The target is the Toprim domain of recombination protein RecR from Mycoplasmopsis pulmonis.

Target sequence: KQLMIFETTSDALKFEKLGIYRGKYFIIKNLIENVKNANEPKWKDKLLHYASNFEEIIIALNPTIEGQITSNYIKVILEEVALKVTKLAQGLP

Starting minibinder sequence: PIYDREILPVDGGRIRVRLERDLDDGTLRVLVPTADPAADDQDAALLTRDDLRAAYRVADALSDRYHVTPAPGPEGVPDGEIVLRAIPRSALR

Computed backbone of the complex, before any changes:
């Protein structure tokens, strides 16, 4: 049972159209822009609430600086609660 | 101003889509319901495959008259809906 994390509904729609994924989608509408900012993202508690129902969390954020910061943050907070976290391969087609 | 809120039945009436028309340019804000509206707010959304596939079916139903894209929606986007933007094809010449 899998949950895949995207930053936009458009990205999730594109991935669903491929027809290869059967899990659910979590859309993060605000990325973390700066590691020095101590404020928690507003989506953190919601992510923790829903992610506990899944066996694997797949991070599919774009490979931008903000995406990498946000992906690392997500990995840390989810692994603290013993969830399996993987990052989607970003290879070329 | 918006002329009216209309309900567009799609997929034999199984999907009840709300339409909001912009009086100035005829564009539509297309509001596709999701299965769990409590899981969608301005910070994050939990979506299922069926939610995304419903949005594709709505886009297909409008595609002969409109160019349809996903949209984040304006401020105050209702929780629990996927927002699409439909631009009349006559306006895209």
């Amino acid at each position: 049972k899998q949950l895949m994390i995207f930053e936009t509904t458009s990205d999730a729609l594109k991935f669903e159209k491929l027809g290869i994924y059967r899990g659910k989608y979590f859309i993060i509408k605000n990325l973390i822009e700066n590691v020095k900012n101590a404020n928690e993202p507003k989506w953190k508690d919601k992510l923790l609430h829903y992610a506990s129902n899944f066996e694997e969390i797949i991070i599919a954020l774009n490979p931008t600086i903000e995406g990498q910061i946000t992906s690392n943050y997500i990995k840390v907070i989810l692994e603290e609660v013993a969830l399996k976290v993987t990052k989607l391969a970003q290879g070329l087609p | 101003p918006i002329y009216d809120r209309e309900i567009l039945p799609v997929d034999g009436g199984r999907i009840r889509v709300r339409l909001e028309r912009d009086l100035d340019d005829g564009t539509l804000r297309v509001l596709v319901p999701t299965a769990d509206p409590a899981a969608d707010d301005q910070d994050a959304a939990l979506l299922t495959r069926d939610d995304l596939r419903a949005a594709y079916r709505v886009a297909d139903a409008l595609s002969d008259r409109y160019h349809v894209t996903p949209a984040p929606g304006p401020e105050g986007v209702p929780d629990g809906e996927i927002v699409l933007r439909a631009i009349p094809r006559s306006a895209l010449r």

Each effect is judged from a predicted interface, so structures and outcomes alike are computed, not measured.

Round 1 pairs Asp43Gln with Ala44Glu and is flagged for a large predicted loss of affinity. Originally, binder loop residue Asp43 pairs its backbone with target Lys29, while Ala44, on the fourth strand, rests against target Phe26. The variant cannot be placed reliably. A charge beside that aromatic ring may be costly, but neither mutation is tested alone.

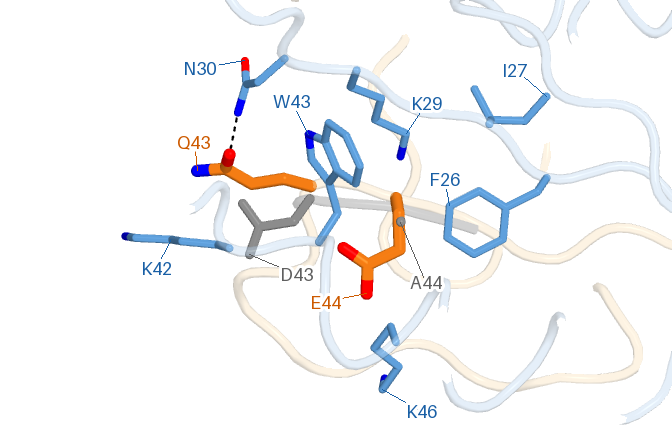
Asp43Gln and Ala44Glu, with old side chains gray, new ones orange, and target residues, including Phe26, Lys29 and Lys46, blue. Only one of the repeated predictions is pictured each time, with dashes for its possible hydrogen bonds; the text counts only contacts that most of the models share.

In round 2, Gln42Asp is neither a gain nor a loss for predicted binding. Either loop residue only grazes target Lys29 and Asn30, probably too little for the charge to matter. The starting design is kept.

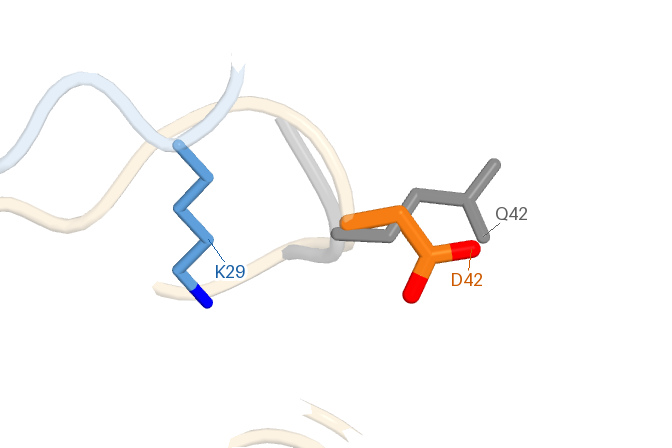
Gln42Asp beside target Lys29.

Round 3 tests Asp41Tyr, and the computed outcome is flat. This loop position keeps its backbone hydrogen bond to target Lys29 but loses its salt bridge to target Lys46, suggesting that the bridge is dispensable. The mutation is not retained.

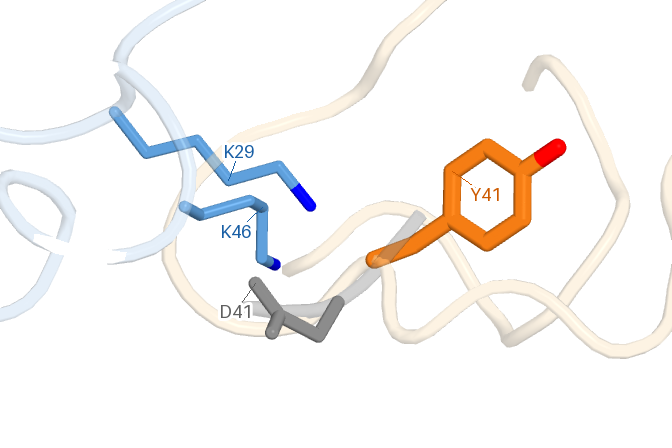
Asp41Tyr with target Lys29 and Lys46.

The round 4 variant, Ala45Tyr with Leu46Ile, is predicted to perform worse than the best design so far. On the binder's fourth strand, Tyr45 keeps its backbone pairing with target Ile27 and reaches Lys29, while Ile46 adds target Lys46 to its contacts with Phe26 and Tyr50. Binder Ala39 and Asp41 lose polar contacts, which may outweigh the added packing.

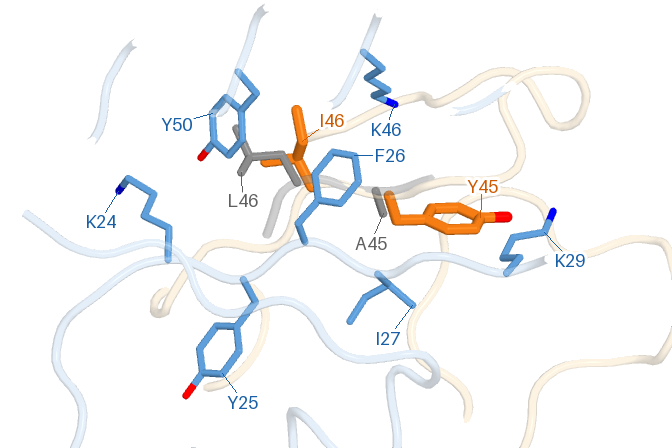
Ala45Tyr and Leu46Ile near target Phe26, Ile27, Lys29 and Tyr50.

Given Ala44Asp and Arg53Asn in round 5, predicted binding drops sharply, and no dependable complex emerges. Arg53, on the binder's first helix, only brushes target Glu16 beforehand, so the carboxylate introduced beside target Phe26 is the likelier cause, though unproven.

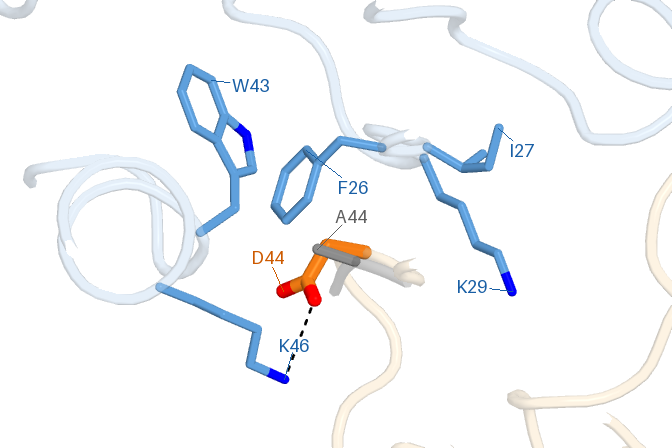
Ala44Asp near target Phe26 and Lys46.

Round 6, Ala38Trp with Thr48Ile, signals a possible loss of affinity. Both are loop positions. Where alanine scarcely reaches target Lys46, tryptophan lies against it, Phe26 and Tyr50, while Ile48 preserves threonine's contact with target Lys24. Binder Ala39, Asp40 and Ala44 lose polar contacts as others form, so the loop may pay to accommodate the ring.

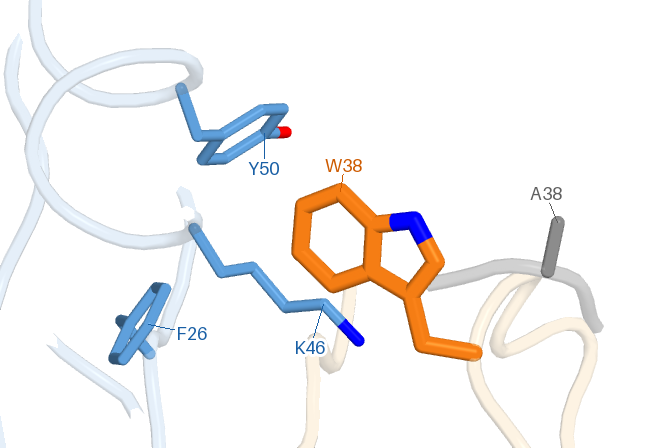
Ala38Trp with target Phe26, Lys46 and Tyr50.

In round 7, Ala44Trp with Arg53Tyr is a step backward for modelled binding. Trp44 extends beyond target Phe26 to Trp43, Lys46 and Tyr50 but gives up the backbone hydrogen bond to Lys46, and binder Tyr53 finds no lasting partner. A larger contact surface is apparently not enough.

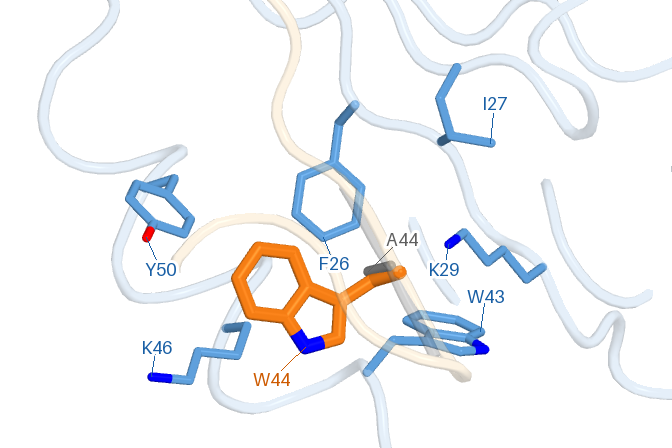
Ala44Trp among target Phe26, Trp43, Lys46 and Tyr50.

Round 8 combines Gln42Leu with Ala45Trp, and the computed outcome is negative. Leucine brings a peripheral loop position against target Lys42 and Lys46, and tryptophan adds target Thr9 and Lys29 to alanine's contact with Ile27. Binder Asp40 and Asp41 lose their bonds to target Lys29. As in round 4, bulk at position 45 may disturb the preceding loop.

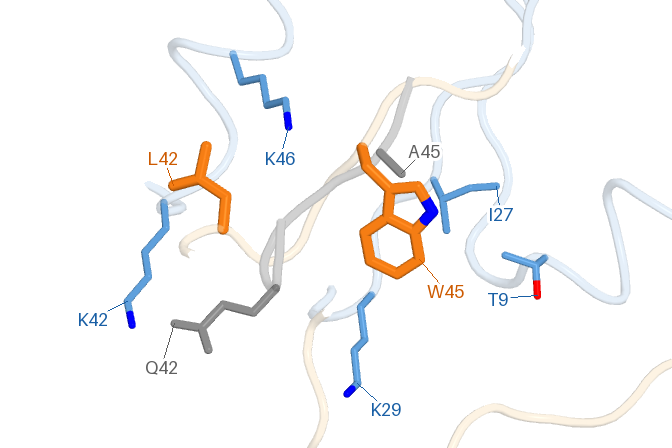
Gln42Leu and Ala45Trp with target Thr9, Ile27, Lys29, Lys42 and Lys46.

The Leu46Asp variant of round 9 is predicted to perform far worse. Leucine lies against the rings of target Phe26 and Tyr50, whereas aspartate leaves the binder without a credible placement. Burying a carboxylate strips away its water, so this single mutation suggests that the site needs a hydrophobic side chain.

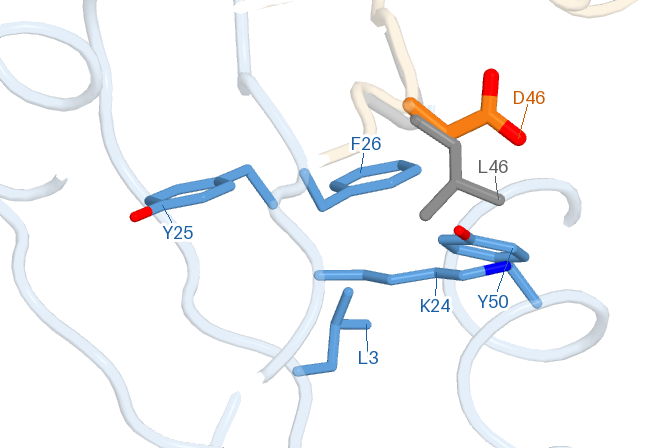
Leu46Asp near target Phe26 and Tyr50.

With Thr48Tyr and Pro70Asn in round 10, expected binding falls steeply. Binder Thr48 originally contacts target Lys24, and Pro70, on the fifth strand, covers target Ser10 and Leu13. The variant's arrangement is too uncertain to separate added bulk at one site from lost nonpolar packing at the other.

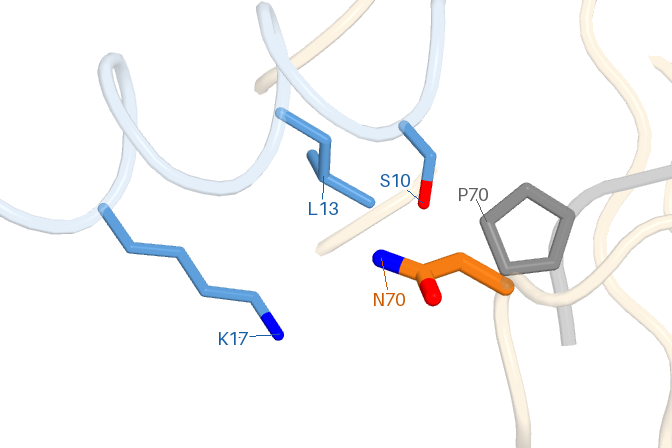
Pro70Asn with target Ser10, Leu13 and Lys17.

Round 11, Arg49Asp, is flagged for a large computed loss of affinity. From the binder's first helix, arginine forms a salt bridge with target Glu16, lies along Arg22 and hydrogen-bonds to the backbone of Tyr21. Aspartate trades all this for a salt bridge to target Lys24. It is probably too short for the original site, and its charge would repel Glu16.

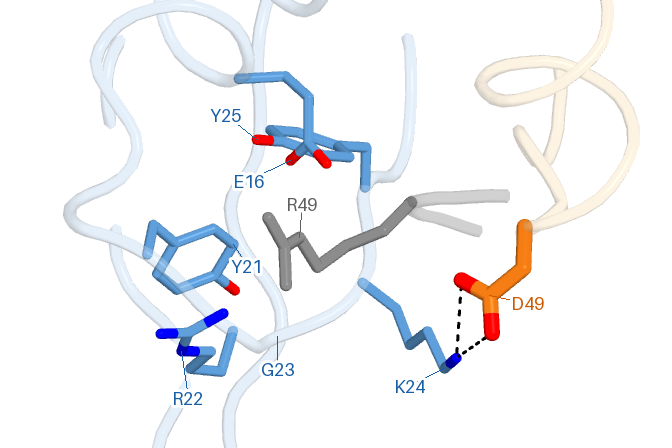
Arg49Asp with target Glu16, Tyr21, Arg22 and Lys24.

In round 12, Asp40Arg with Leu47Tyr sets predicted binding back. Tyr47 keeps the strand's backbone pairing with target Tyr25 and adds packing against Thr9 and Ile27, but loop position 40 loses its salt bridge to target Lys29. A positive charge near that lysine may be unwelcome, although the tyrosine could also be responsible.

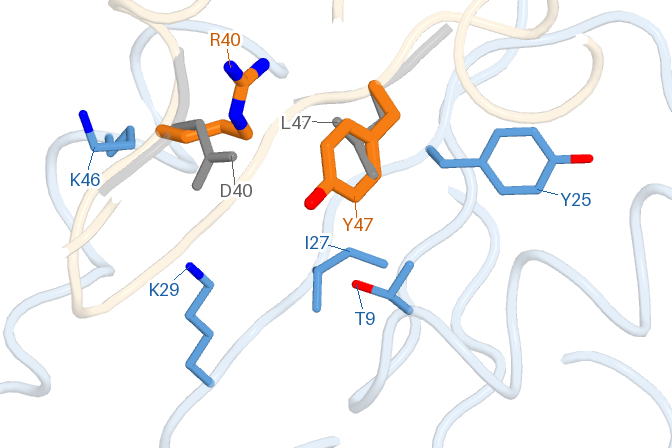
Asp40Arg and Leu47Tyr near target Thr9, Tyr25, Ile27 and Lys29.

Round 13 tests Ala44Lys with Leu47Val, and the computed result is strongly negative. These strand positions originally meet target Phe26 and Tyr25, respectively, and the variant has no trustworthy bound structure. Charges of both signs at position 44 now accompany large losses, though always alongside a second mutation.

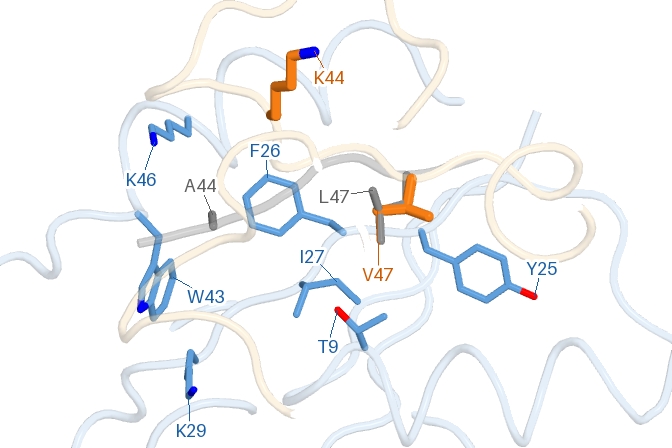
Ala44Lys and Leu47Val near target Tyr25, Phe26 and Ile27.

The round 14 variant, Val17Ala with Arg53Gln, is predicted to outperform the best design so far. Glutamine hydrogen-bonds to target Glu16, which arginine only skims, while position 17, on the binder's second strand, has no persistent target contact in either form. The new bond plausibly helps, even as binder Ala39 and Ala44 lose backbone bonds to target Lys46, but its contribution is not isolated. Both mutations are carried forward.

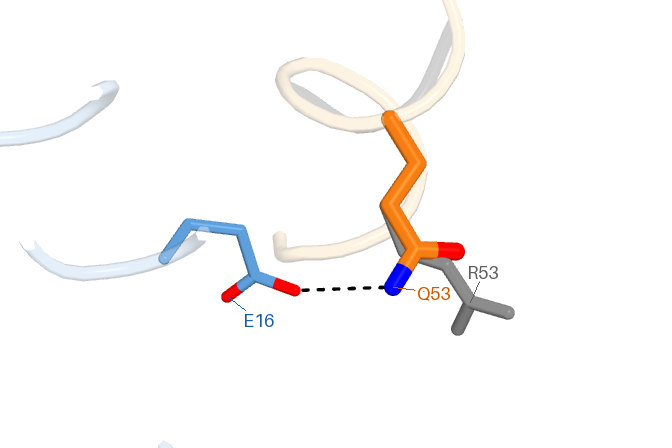
Arg53Gln with target Glu16.

Given Glu81Tyr in round 15, predicted binding rises, and the mutation is kept. Neither residue at this position on the binder's sixth strand steadily touches the target, so the contacts do not explain the gain.

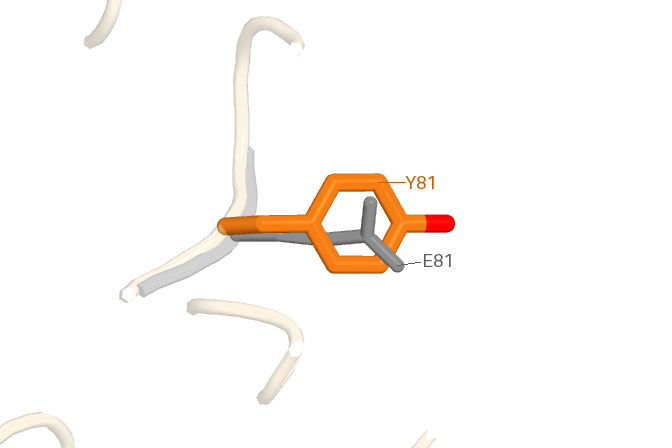
Glu81Tyr, with no target residue close enough to be drawn.

Round 16, Ala44Glu with Leu52Phe, points to a large loss of predicted affinity. Glu44 exchanges packing against target Phe26 for a salt bridge to Lys46. On the binder's helix, Phe52 meets the same target residues as leucine (Ala12, Leu13, Glu16 and Tyr25). Crowding there is possible, but the result also fits the earlier losses with a charge at position 44. Neither mutation is kept.

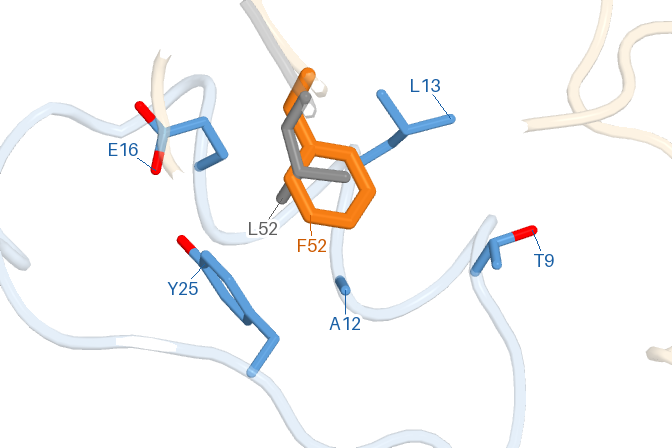
Leu52Phe among target Ala12, Leu13, Glu16 and Tyr25.

In round 17, Asp40Val with Thr48Ile improves modelled binding over the best design so far, and both are retained. Valine gives up the salt bridge to target Lys29, and isoleucine stays against target Lys24. Binder Ala38 gains a backbone hydrogen bond to target Lys46 and Ala39 settles against target Tyr50, although some packing is lost elsewhere. A better-seated loop may explain the gain. Since Thr48Ile also appears in the losing pair of round 6, neither mutation can take sole credit.

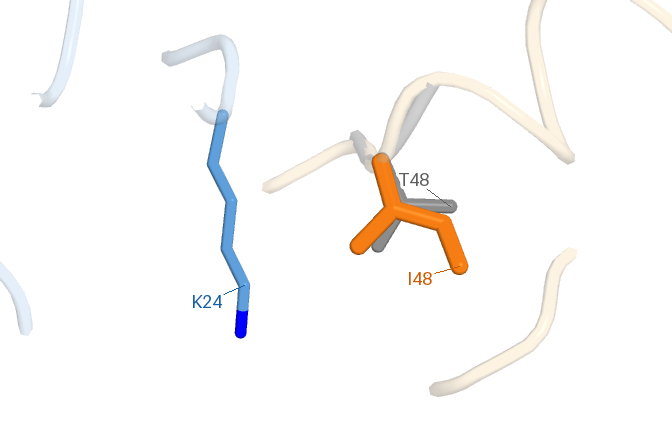
Thr48Ile beside target Lys24.

The best design overall carries Val17Ala, Asp40Val, Thr48Ile, Arg53Gln and Glu81Tyr. Its interface is confidently modelled, and its predicted binding ranks far above that of the start.

Final sequence: PIYDREILPVDGGRIRARLERDLDDGTLRVLVPTADPAAVDQDAALLIRDDLQAAYRVADALSDRYHVTPAPGPEGVPDGYIVLRAIPRSALR

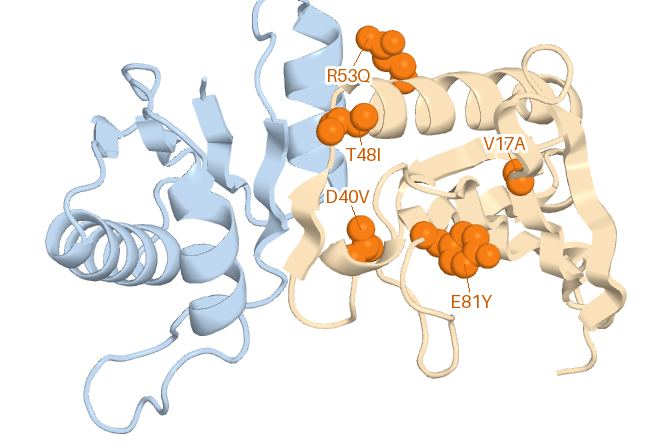
The final complex, with the target pale blue, the binder pale orange and side chains that differ from the start as orange spheres.

The predictions favor a binder whose backbone at positions 43, 45 and 47 pairs with target Lys29, Ile27 and Tyr25. Along this stretch they prefer a small, uncharged Ala44 against target Phe26 and a hydrophobic Leu46 against target Phe26 and Tyr50. On the binder's helix, they favor the long, positive Arg49 and the hydrogen-bonding Gln53 at target Glu16, while binder Leu52, Tyr56 and the strand residue Pro70 cover the target helix around Leu13. Single mutations give the clearest support to Leu46 and Arg49, and to Tyr81 away from the interface.

Binder loop positions 41 and 42 each tolerate a substitution, and the best design has aliphatic residues at 40 and 48. The predictions argue against aspartate at 46 or 49 and, from paired mutations only, against charge at 44 and large aromatic rings on or near the pairing strand, even where those rings add contacts.